Designing a nanobody against a bacterial YlxR family protein

The chemical problem here is a mixed surface. This site on a bacterial YlxR family protein spreads over helices, a strand and loops, with hydrophobic side chains lying among arginines and carboxylates. A binder has to cover the greasy parts without stranding a charge. Nothing has been measured: all structures and outcomes here are computational predictions.

Target sequence: MLERTCLACGRKTAKRELLRLSRTPEGVFVIDARQKLPGRGAYVCPTRACAELLQRKKGLHHGFRQQVPPEIYQRILDFVQETTMIGDNSAD

Starting nanobody: DVQLQASGGGSVQAGGSLRLSCVASQNINDGLPMGWYRQVPGSQRERVALIWGSRINYAGSVEGRFTISRDNAKNSIYLQMNNLKPEDSAVYYCRAIDDKSYWGQGTQVTVSS

Predicted complex (target, then binder):
Amino acid sequence: MLERTCLACGRKTAKRELLRLSRTPEGVFVIDARQKLPGRGAYVCPTRACAELLQRKKGLHHGFRQQVPPEIYQRILDFVQETTMIGDNSAD
Amino acid sequence: DVQLQASGGGSVQAGGSLRLSCVASQNINDGLPMGWYRQVPGSQRERVALIWGSRINYAGSVEGRFTISRDNAKNSIYLQMNNLKPEDSAVYYCRAIDDKSYWGQGTQVTVSS
Repeated sequence: MLERTCLACGRKTAKRELLRLSRTPEGVFVIDARQKLPGRGAYVCPTRACAELLQRKKGLHHGFRQQVPPEIYQRILDFVQETTMIGDNSAD
Repeated sequence: DVQLQASGGGSVQAGGSLRLSCVASQNINDGLPMGWYRQVPGSQRERVALIWGSRINYAGSVEGRFTISRDNAKNSIYLQMNNLKPEDSAVYYCRAIDDKSYWGQGTQVTVSS
């Protein structure tokens, strides 16, 4: 019931299994891992493969229907890498 | 902002056990990555264990000996440390990872030979 689609791979799964990206009312893009920020969100699988694919496909540009600063894509990649241990590439 | 309070450190002989606790000031859920880090004076802080939803990962040096767990009802994560070695002596920190990181104050673990 609370399902969302990964903007990178198109997989539909439970919202809490996905990493949320939020755009603040001021137009700033932030990671919202707690899924508590107000407003519309975009979702991606919290895996290196999907974070890389999101960046290559400019998935957030499409999801938010606007140009999105490249820094948020890099922050997503860094976030996923920081929250997985060395050698955890199962989602690749 | 999330405030984290780590506790449970102490002194123990090699082979012994300790359990660390980290209590968050706000409700946490399975969607928030959290973990334990440790630091020996003069070295960089290193990752020990991470938990994110159903995903659990350990540093190779502690795998099989340490267990991370989460109790959302108590807004807490834990680190059960078994078969402790002198090399495990460090200040242990808990961390919550969102758009920015939140760190607890350290708790000292000392393992004597």

Numbering runs sequentially along each chain, not by an antibody scheme. In the starting model, the binder's Pro33, Trp52 and Ile97 gather on target Phe79 and Thr83. Its Asp30, Arg95, Asp98 and Asp99 pair with target Arg16, Glu82, Arg34 and Arg75, respectively. Every edit is to the binder, and each variant is built from and compared with the running best.

1. Asn29Thr, Asp98Glu and Asp99Trp together lower predicted affinity. The model cannot place this variant reliably. In CDR3, Asp98 and Asp99 had each combined a salt bridge with a hydrogen bond to target backbone, while Asn29 in CDR1 only grazed the target. Lengthening one acid and replacing the other with an indole may upset that fit, but the edits cannot be separated.

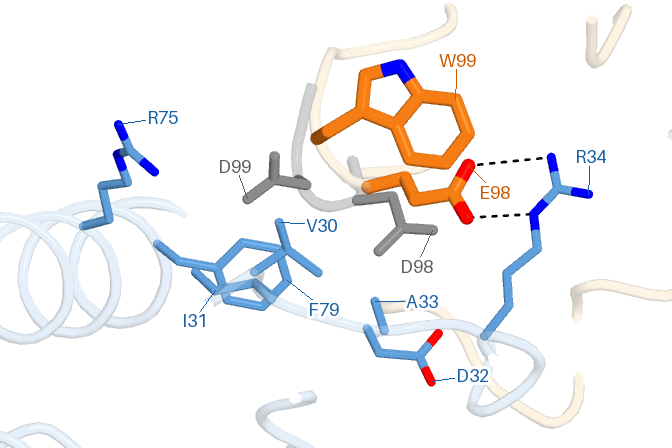
Asp98Glu and Asp99Trp near target Ile31, Arg34 and Arg75, with old side chains gray, new ones orange and target residues blue. Dashes in these pictures mark polar contacts in a single prediction; the text follows the consensus of the predictions, so the two can differ.

2. Asp99Gly is predicted to be strongly deleterious. No dependable pose emerges. Asp99 lay against target Val30 and Ile31, hydrogen-bonded to the Ile31 backbone and paired with Arg75. Glycine gives up the carboxylate and probably loosens the loop too.

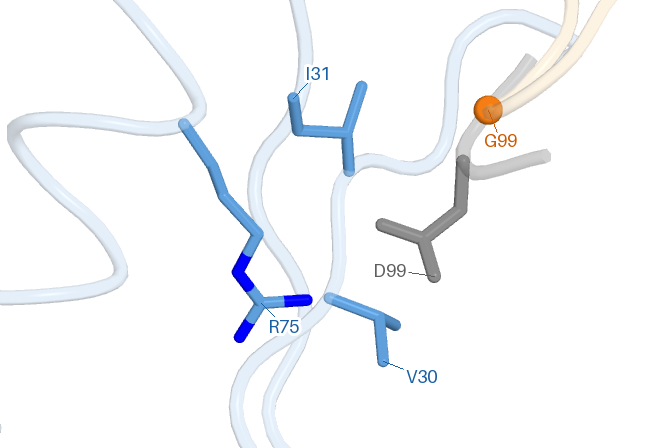
Asp99Gly beside target Val30, Ile31 and Arg75.

3. With Pro33Ser and Ile97Leu, the design ranks lower. Its placement becomes uncertain. Both original residues, one from CDR1 and one from CDR3, rested on target Phe79 and Thr83. Serine is more polar and flexible than proline, and leucine branches differently from isoleucine, so either could spoil the packing.

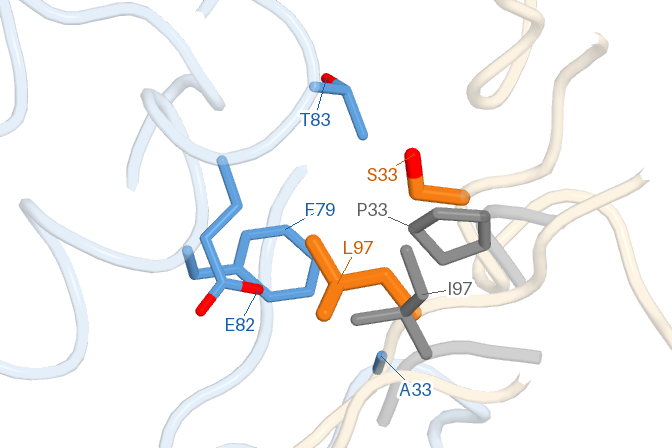
Pro33Ser and Ile97Leu near target Phe79 and Thr83.

4. Asp30Val and Gly31Gln, both in CDR1, raise predicted affinity. Val30 abandons the salt bridge to target Arg16 and finds no lasting partner, while Gln31 brushes that arginine. Elsewhere, binder Leu32 gains target Ala33 and Leu50 trades target Met85 for Ile86. The salt bridge is evidently dispensable, although these contacts do not clearly explain the gain. This variant becomes the running best.

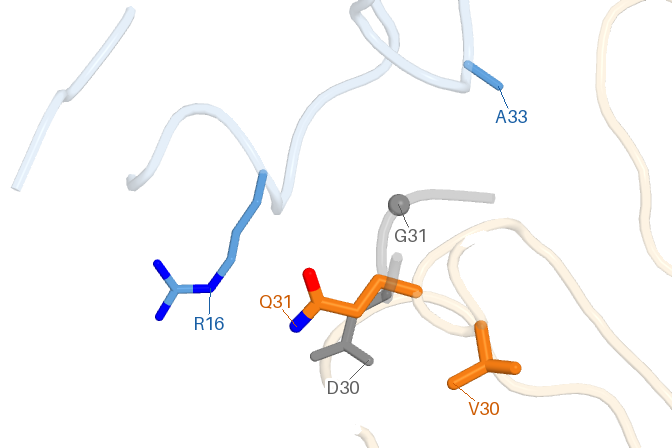
Asp30Val and Gly31Gln with target Arg16 and Ala33.

5. Asp99Gly, on this new background, makes the design far less likely to bind, by the model. There is no settled pose. Asp99 has no steady target contact in this running best, so contacts do not explain the drop. It may also help shape CDR3.

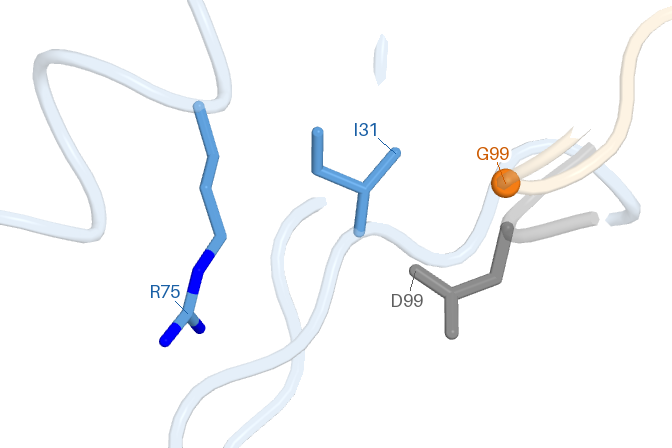
Asp99Gly near target Ile31 and Arg75.

6. Gly53Ser with Asp98Phe sends predicted affinity sharply down. The model finds no convincing arrangement. Gly53 in CDR2 only skimmed target Glu17, whereas Asp98 packed and paired with target Arg34. Swapping that acid for a bulky neutral ring is the likelier culprit, though it is not isolated.

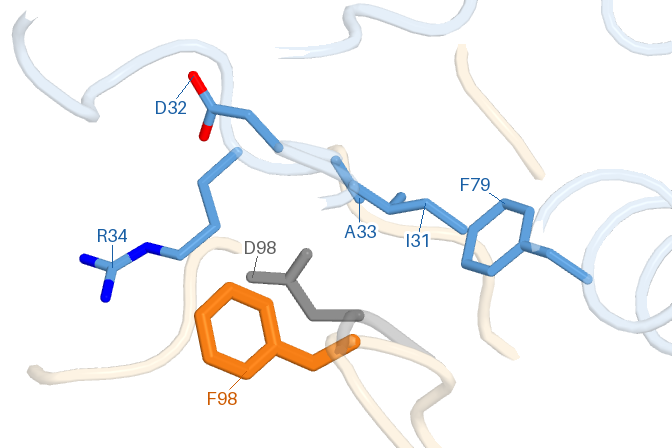
Asp98Phe near target Asp32, Ala33 and Arg34.

7. The CDR3 edits Arg95Glu, Asp98Phe and Asp99Arg rank far lower. The binding mode is unresolved. Arg95 had paired with target Glu82, and Asp98 with Arg34. In the previous orientation, Glu95 would face another acid and Arg99 would sit near target Arg75, so repulsion plausibly adds to the lost pairings.

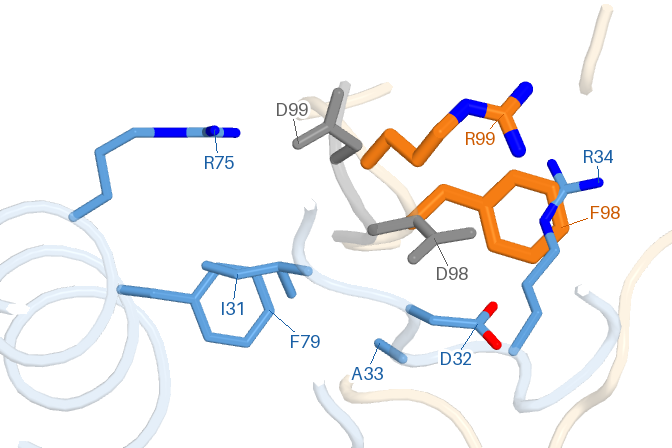
Asp98Phe and Asp99Arg laid onto the earlier design's pose, near target Arg34 and Arg75.

8. With Leu32Phe, Gly53Gln and Ser54His, the modelled interface deteriorates. Phe32 keeps target Arg34 but loses Ala33. In CDR2, Gln53 gains a hydrogen bond to the target's Arg16 backbone and packs against Glu17, while His54 forfeits serine's hydrogen bonds to Glu17. Framework Arg47 also releases the target backbone at Gln81 and Met85. The new contacts apparently do not repay the losses.

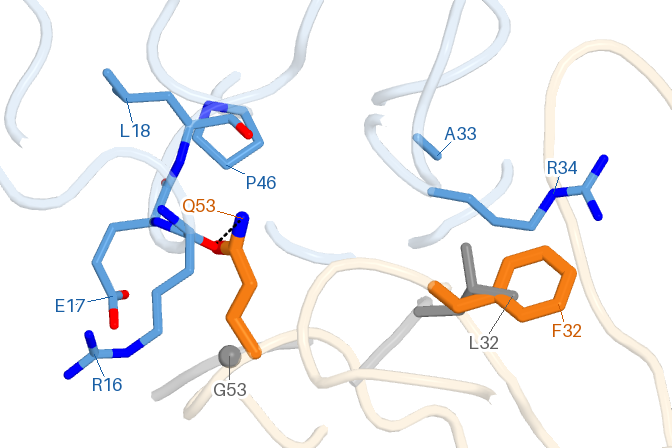
Leu32Phe and Gly53Gln with target Arg16, Glu17, Ala33 and Arg34.

9. Ser54Asn, Asn57Ser and Lys100Gly are predicted to be beneficial. Asn57 in CDR2 had only grazed the target, but the shorter Ser57 nestles against Met85 and hydrogen-bonds to the Ile86 backbone. Binder Arg55 joins it on Met85. Asn54 loses the bonds to target Glu17, and position 100 has no steady contact either way. A closer fit to the Met85 loop is a reasonable explanation, though no edit can claim sole credit. All three are carried forward.

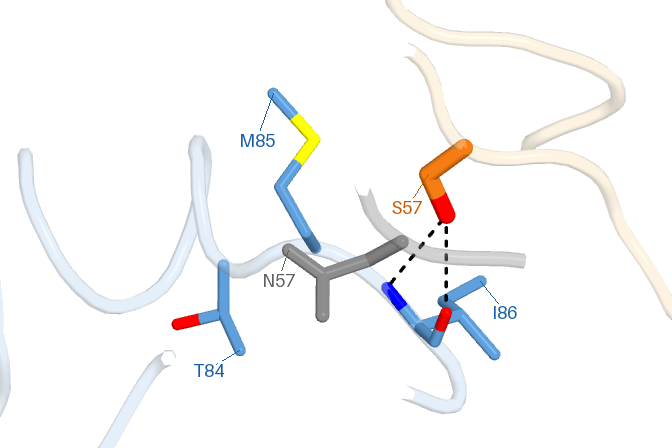
Asn57Ser beside target Thr84, Met85 and Ile86.

10. Predicted affinity falls steeply with Trp52His, Ile56Met and Arg95His. No trustworthy pose remains. Trp52 in CDR2 covered target Pro46, Phe79 and Thr83, while Ile56 hardly reached Met85. Histidine is a small, polar substitute for tryptophan, and at 95 it is short and mostly uncharged, a poor partner for target Glu82. Both changes may matter.

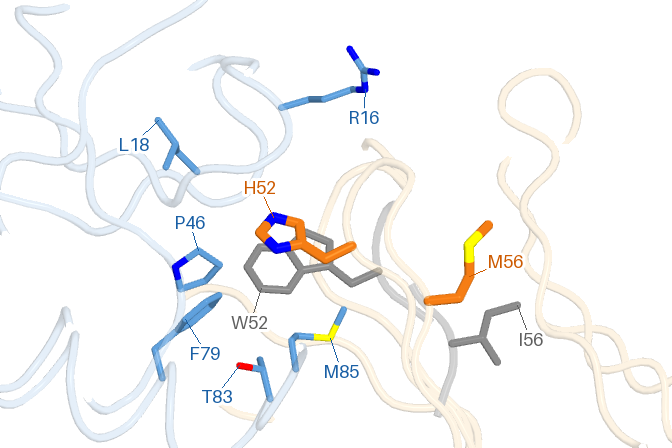
Trp52His and Ile56Met near target Pro46, Phe79, Thr83 and Met85.

11. Ser57Ala, Ile97Gly and Asp98Phe leave the design much less likely to bind, by the model. It has no reliable placement. The edits remove the hydroxyl near target Ile86, the side chain covering Phe79, Glu82 and Thr83, and the acid facing Arg34. Any of these could contribute.

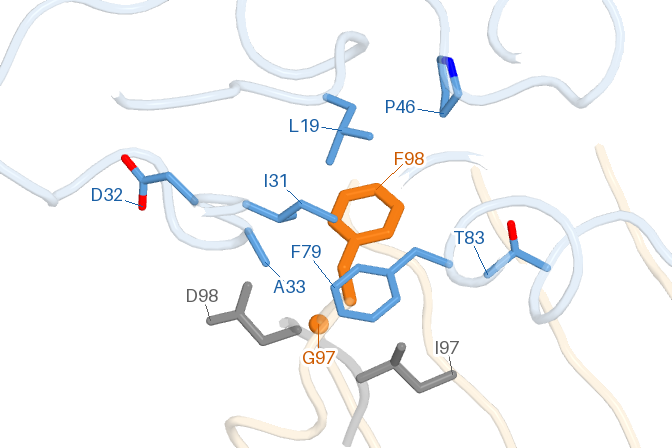
Ile97Gly and Asp98Phe near target Ala33, Phe79 and Thr83.

12. Leu32Ile, Ile56Lys and Asp98Glu make the modelled interface deteriorate badly. Ile32 holds target Arg34 but not Ala33, and Lys56 stays as marginal as isoleucine. Glu98 loses both the Arg34 salt bridge and the bond to the Ala33 backbone, merely brushing target Ile31 and Phe79. This suggests that length matters at 98 as well as charge, although the other edits may share the blame.

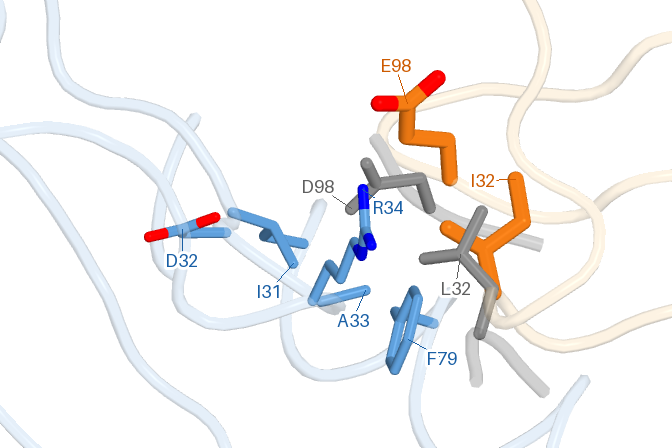
Leu32Ile and Asp98Glu with target Ile31, Ala33, Arg34 and Phe79.

13. Leu32Gly is predicted to be neutral. Glycine keeps only faint contact with target Ala33 and Arg34, but the pose shifts: binder Ile28 packs on Arg34, the Asn29 backbone bonds to it, and Pro33 reaches Ala33. CDR1 seems able to compensate for the missing leucine. The running best is unchanged.

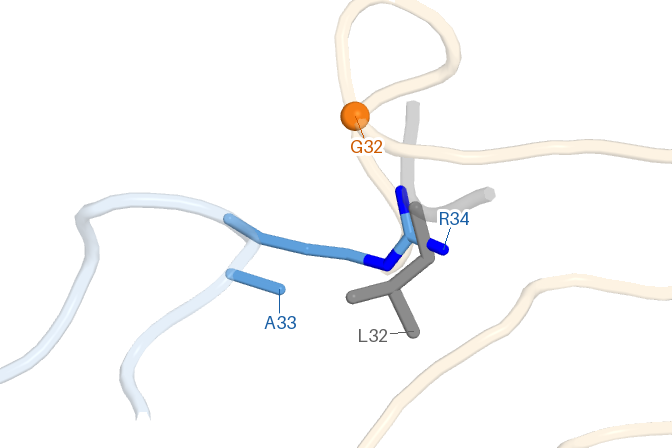
Leu32Gly beside target Ala33 and Arg34.

14. Arg95Leu alone ranks far lower. The model cannot settle on a pose. Leucine has no way to replace the salt bridge with target Glu82, so this single edit supports a need for a long, positive side chain here, consistent with the variants containing glutamate or histidine.

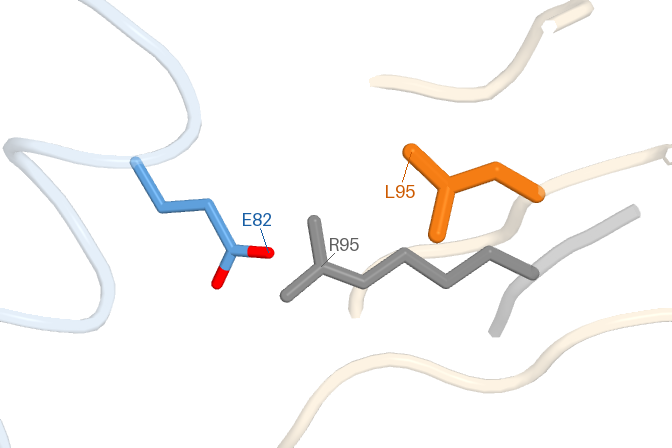
Arg95Leu beside target Glu82.

15. Asn29Asp leaves predicted affinity about level. Asp29 still lies against target Arg34 and adds a salt bridge to Lys36, but binder Asn27 and Asp98 lose their polar links to Arg34. Gains and losses seem to cancel, and the edit is not kept.

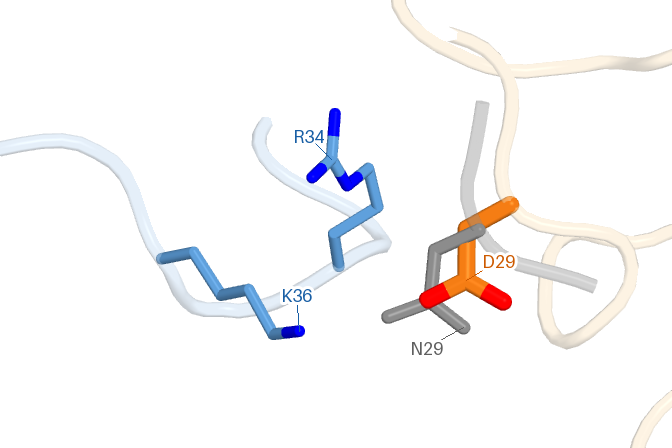
Asn29Asp with target Arg34 and Lys36.

16. Asn29Asp combined with Ile97Phe and Asp99Asn is predicted to be deleterious. Asp29 now has no stable contact, while Phe97 covers the same target residues as isoleucine. Asp99, engaged again in this running best, had bonded to target Arg75 and the Ile31 backbone; Asn99 merely grazes Ile31. The missing charge is a plausible cause, though the larger ring at 97 is not cleared.

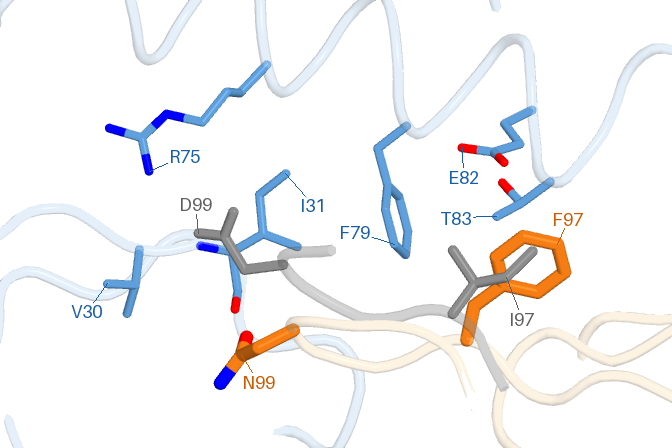
Ile97Phe and Asp99Asn with target Ile31, Arg75, Phe79 and Thr83.

17. With Asn29Asp, Ile97Tyr and Ser101Gly, predicted affinity drops heavily. The complex is too uncertain to read. Asn29Asp was neutral alone and Ser101 had no steady contact, so suspicion falls on Tyr97, which may crowd target Phe79, Glu82 and Thr83. An effect of glycine on the loop is also possible.

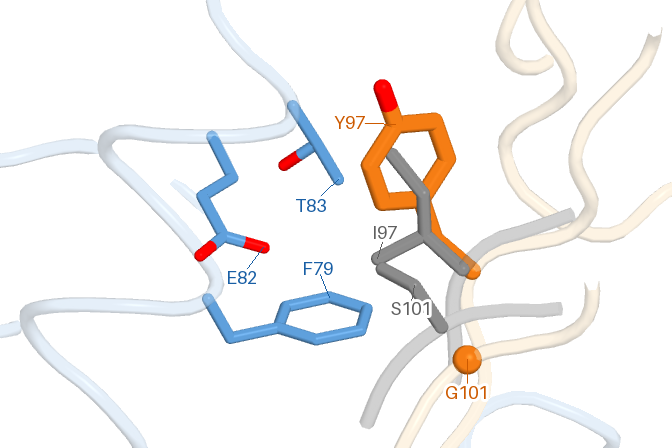
Ile97Tyr near target Phe79, Glu82 and Thr83.

18. Trp52Tyr makes the design more likely to bind, by the model. Tyrosine covers target Pro46, Phe79 and Thr83 just as tryptophan did. In CDR1, Gln26 and Asn29 gain hydrogen bonds to target Arg34 and Gln31 packs on Arg16, while Asn27 and Leu32 give up contacts. The slimmer ring may let the binder seat better while still covering the patch. This becomes the running best.

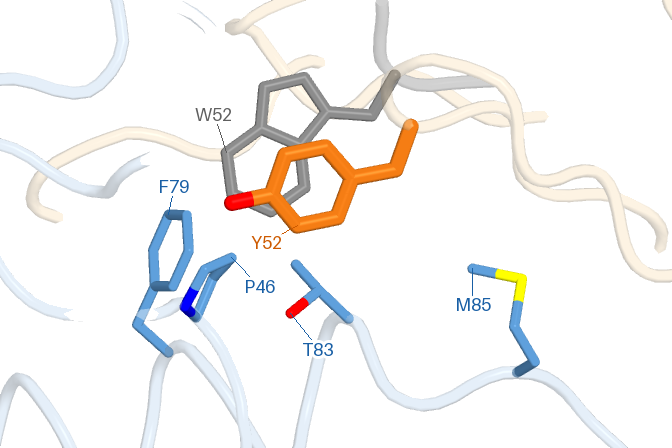
Trp52Tyr against target Pro46, Phe79 and Thr83.

19. Tyr58Leu, Ile97Leu and Asp99His rank far lower. No credible pose is found. Tyr58 in CDR2 scarcely met target Ile86, but the other edits reshape the packing on Phe79 and remove the acid paired with Arg75. This fits earlier results at 97 and 99 without separating them.

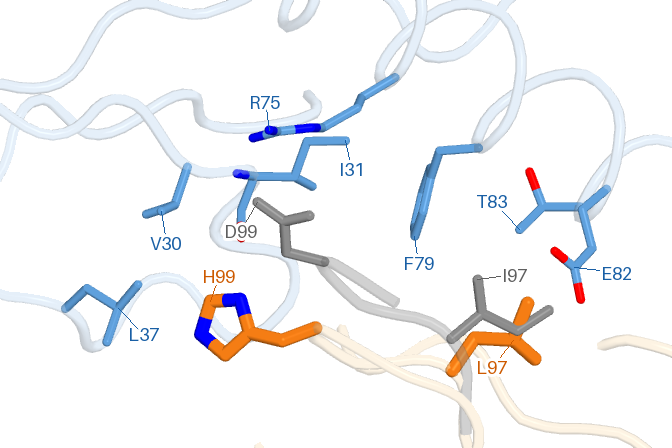
Ile97Leu and Asp99His near target Ile31, Arg75, Phe79 and Thr83.

The overall best is variant 18, carrying Asp30Val, Gly31Gln, Trp52Tyr, Ser54Asn, Asn57Ser and Lys100Gly. It ranks far above the start, with a predicted interface of moderate confidence.

Final nanobody: DVQLQASGGGSVQAGGSLRLSCVASQNINVQLPMGWYRQVPGSQRERVALIYGNRISYAGSVEGRFTISRDNAKNSIYLQMNNLKPEDSAVYYCRAIDDGSYWGQGTQVTVSS

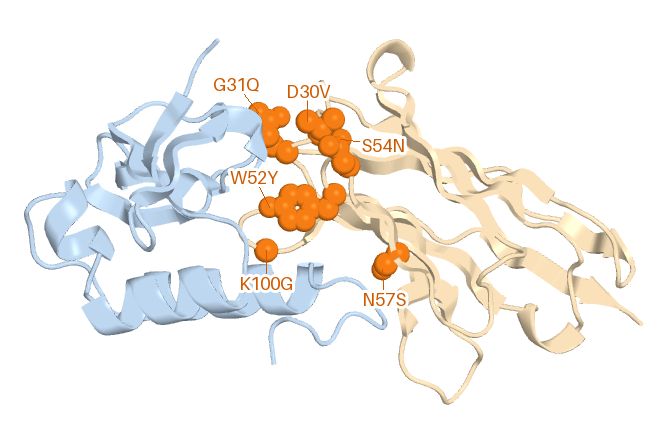
The final complex, with the target pale blue, the binder pale orange and side chains that differ from the start as orange spheres.

So what does this target want? The predictions favor snug nonpolar cover over its Pro46, Phe79 and Thr83, supplied by binder Pro33, Tyr52 and Ile97. Tyrosine beats tryptophan at 52, and every variant replacing Pro33 or Ile97 ranks lower, though always alongside other edits. Along the target's Thr83 to Ile86 stretch, the best model uses binder Arg47, Leu50, Arg55 and a small, polar Ser57 for packing and backbone hydrogen bonds.

The predictions also favor matched charges in CDR3: Arg95 for target Glu82, Asp99 for Arg75 and the Ile31 backbone, and Asp98 for Arg34 and the Ala33 backbone. Single edits support the choices at 95 and 99, while the case for 98 rests on combinations. Avoid neutralizing or reversing these charges, lengthening the acid at 98, or putting glycine or an aromatic ring at 97. CDR1 positions 29 to 32 are more forgiving, but salt bridges from there to target Arg16 or Lys36 show no predicted advantage.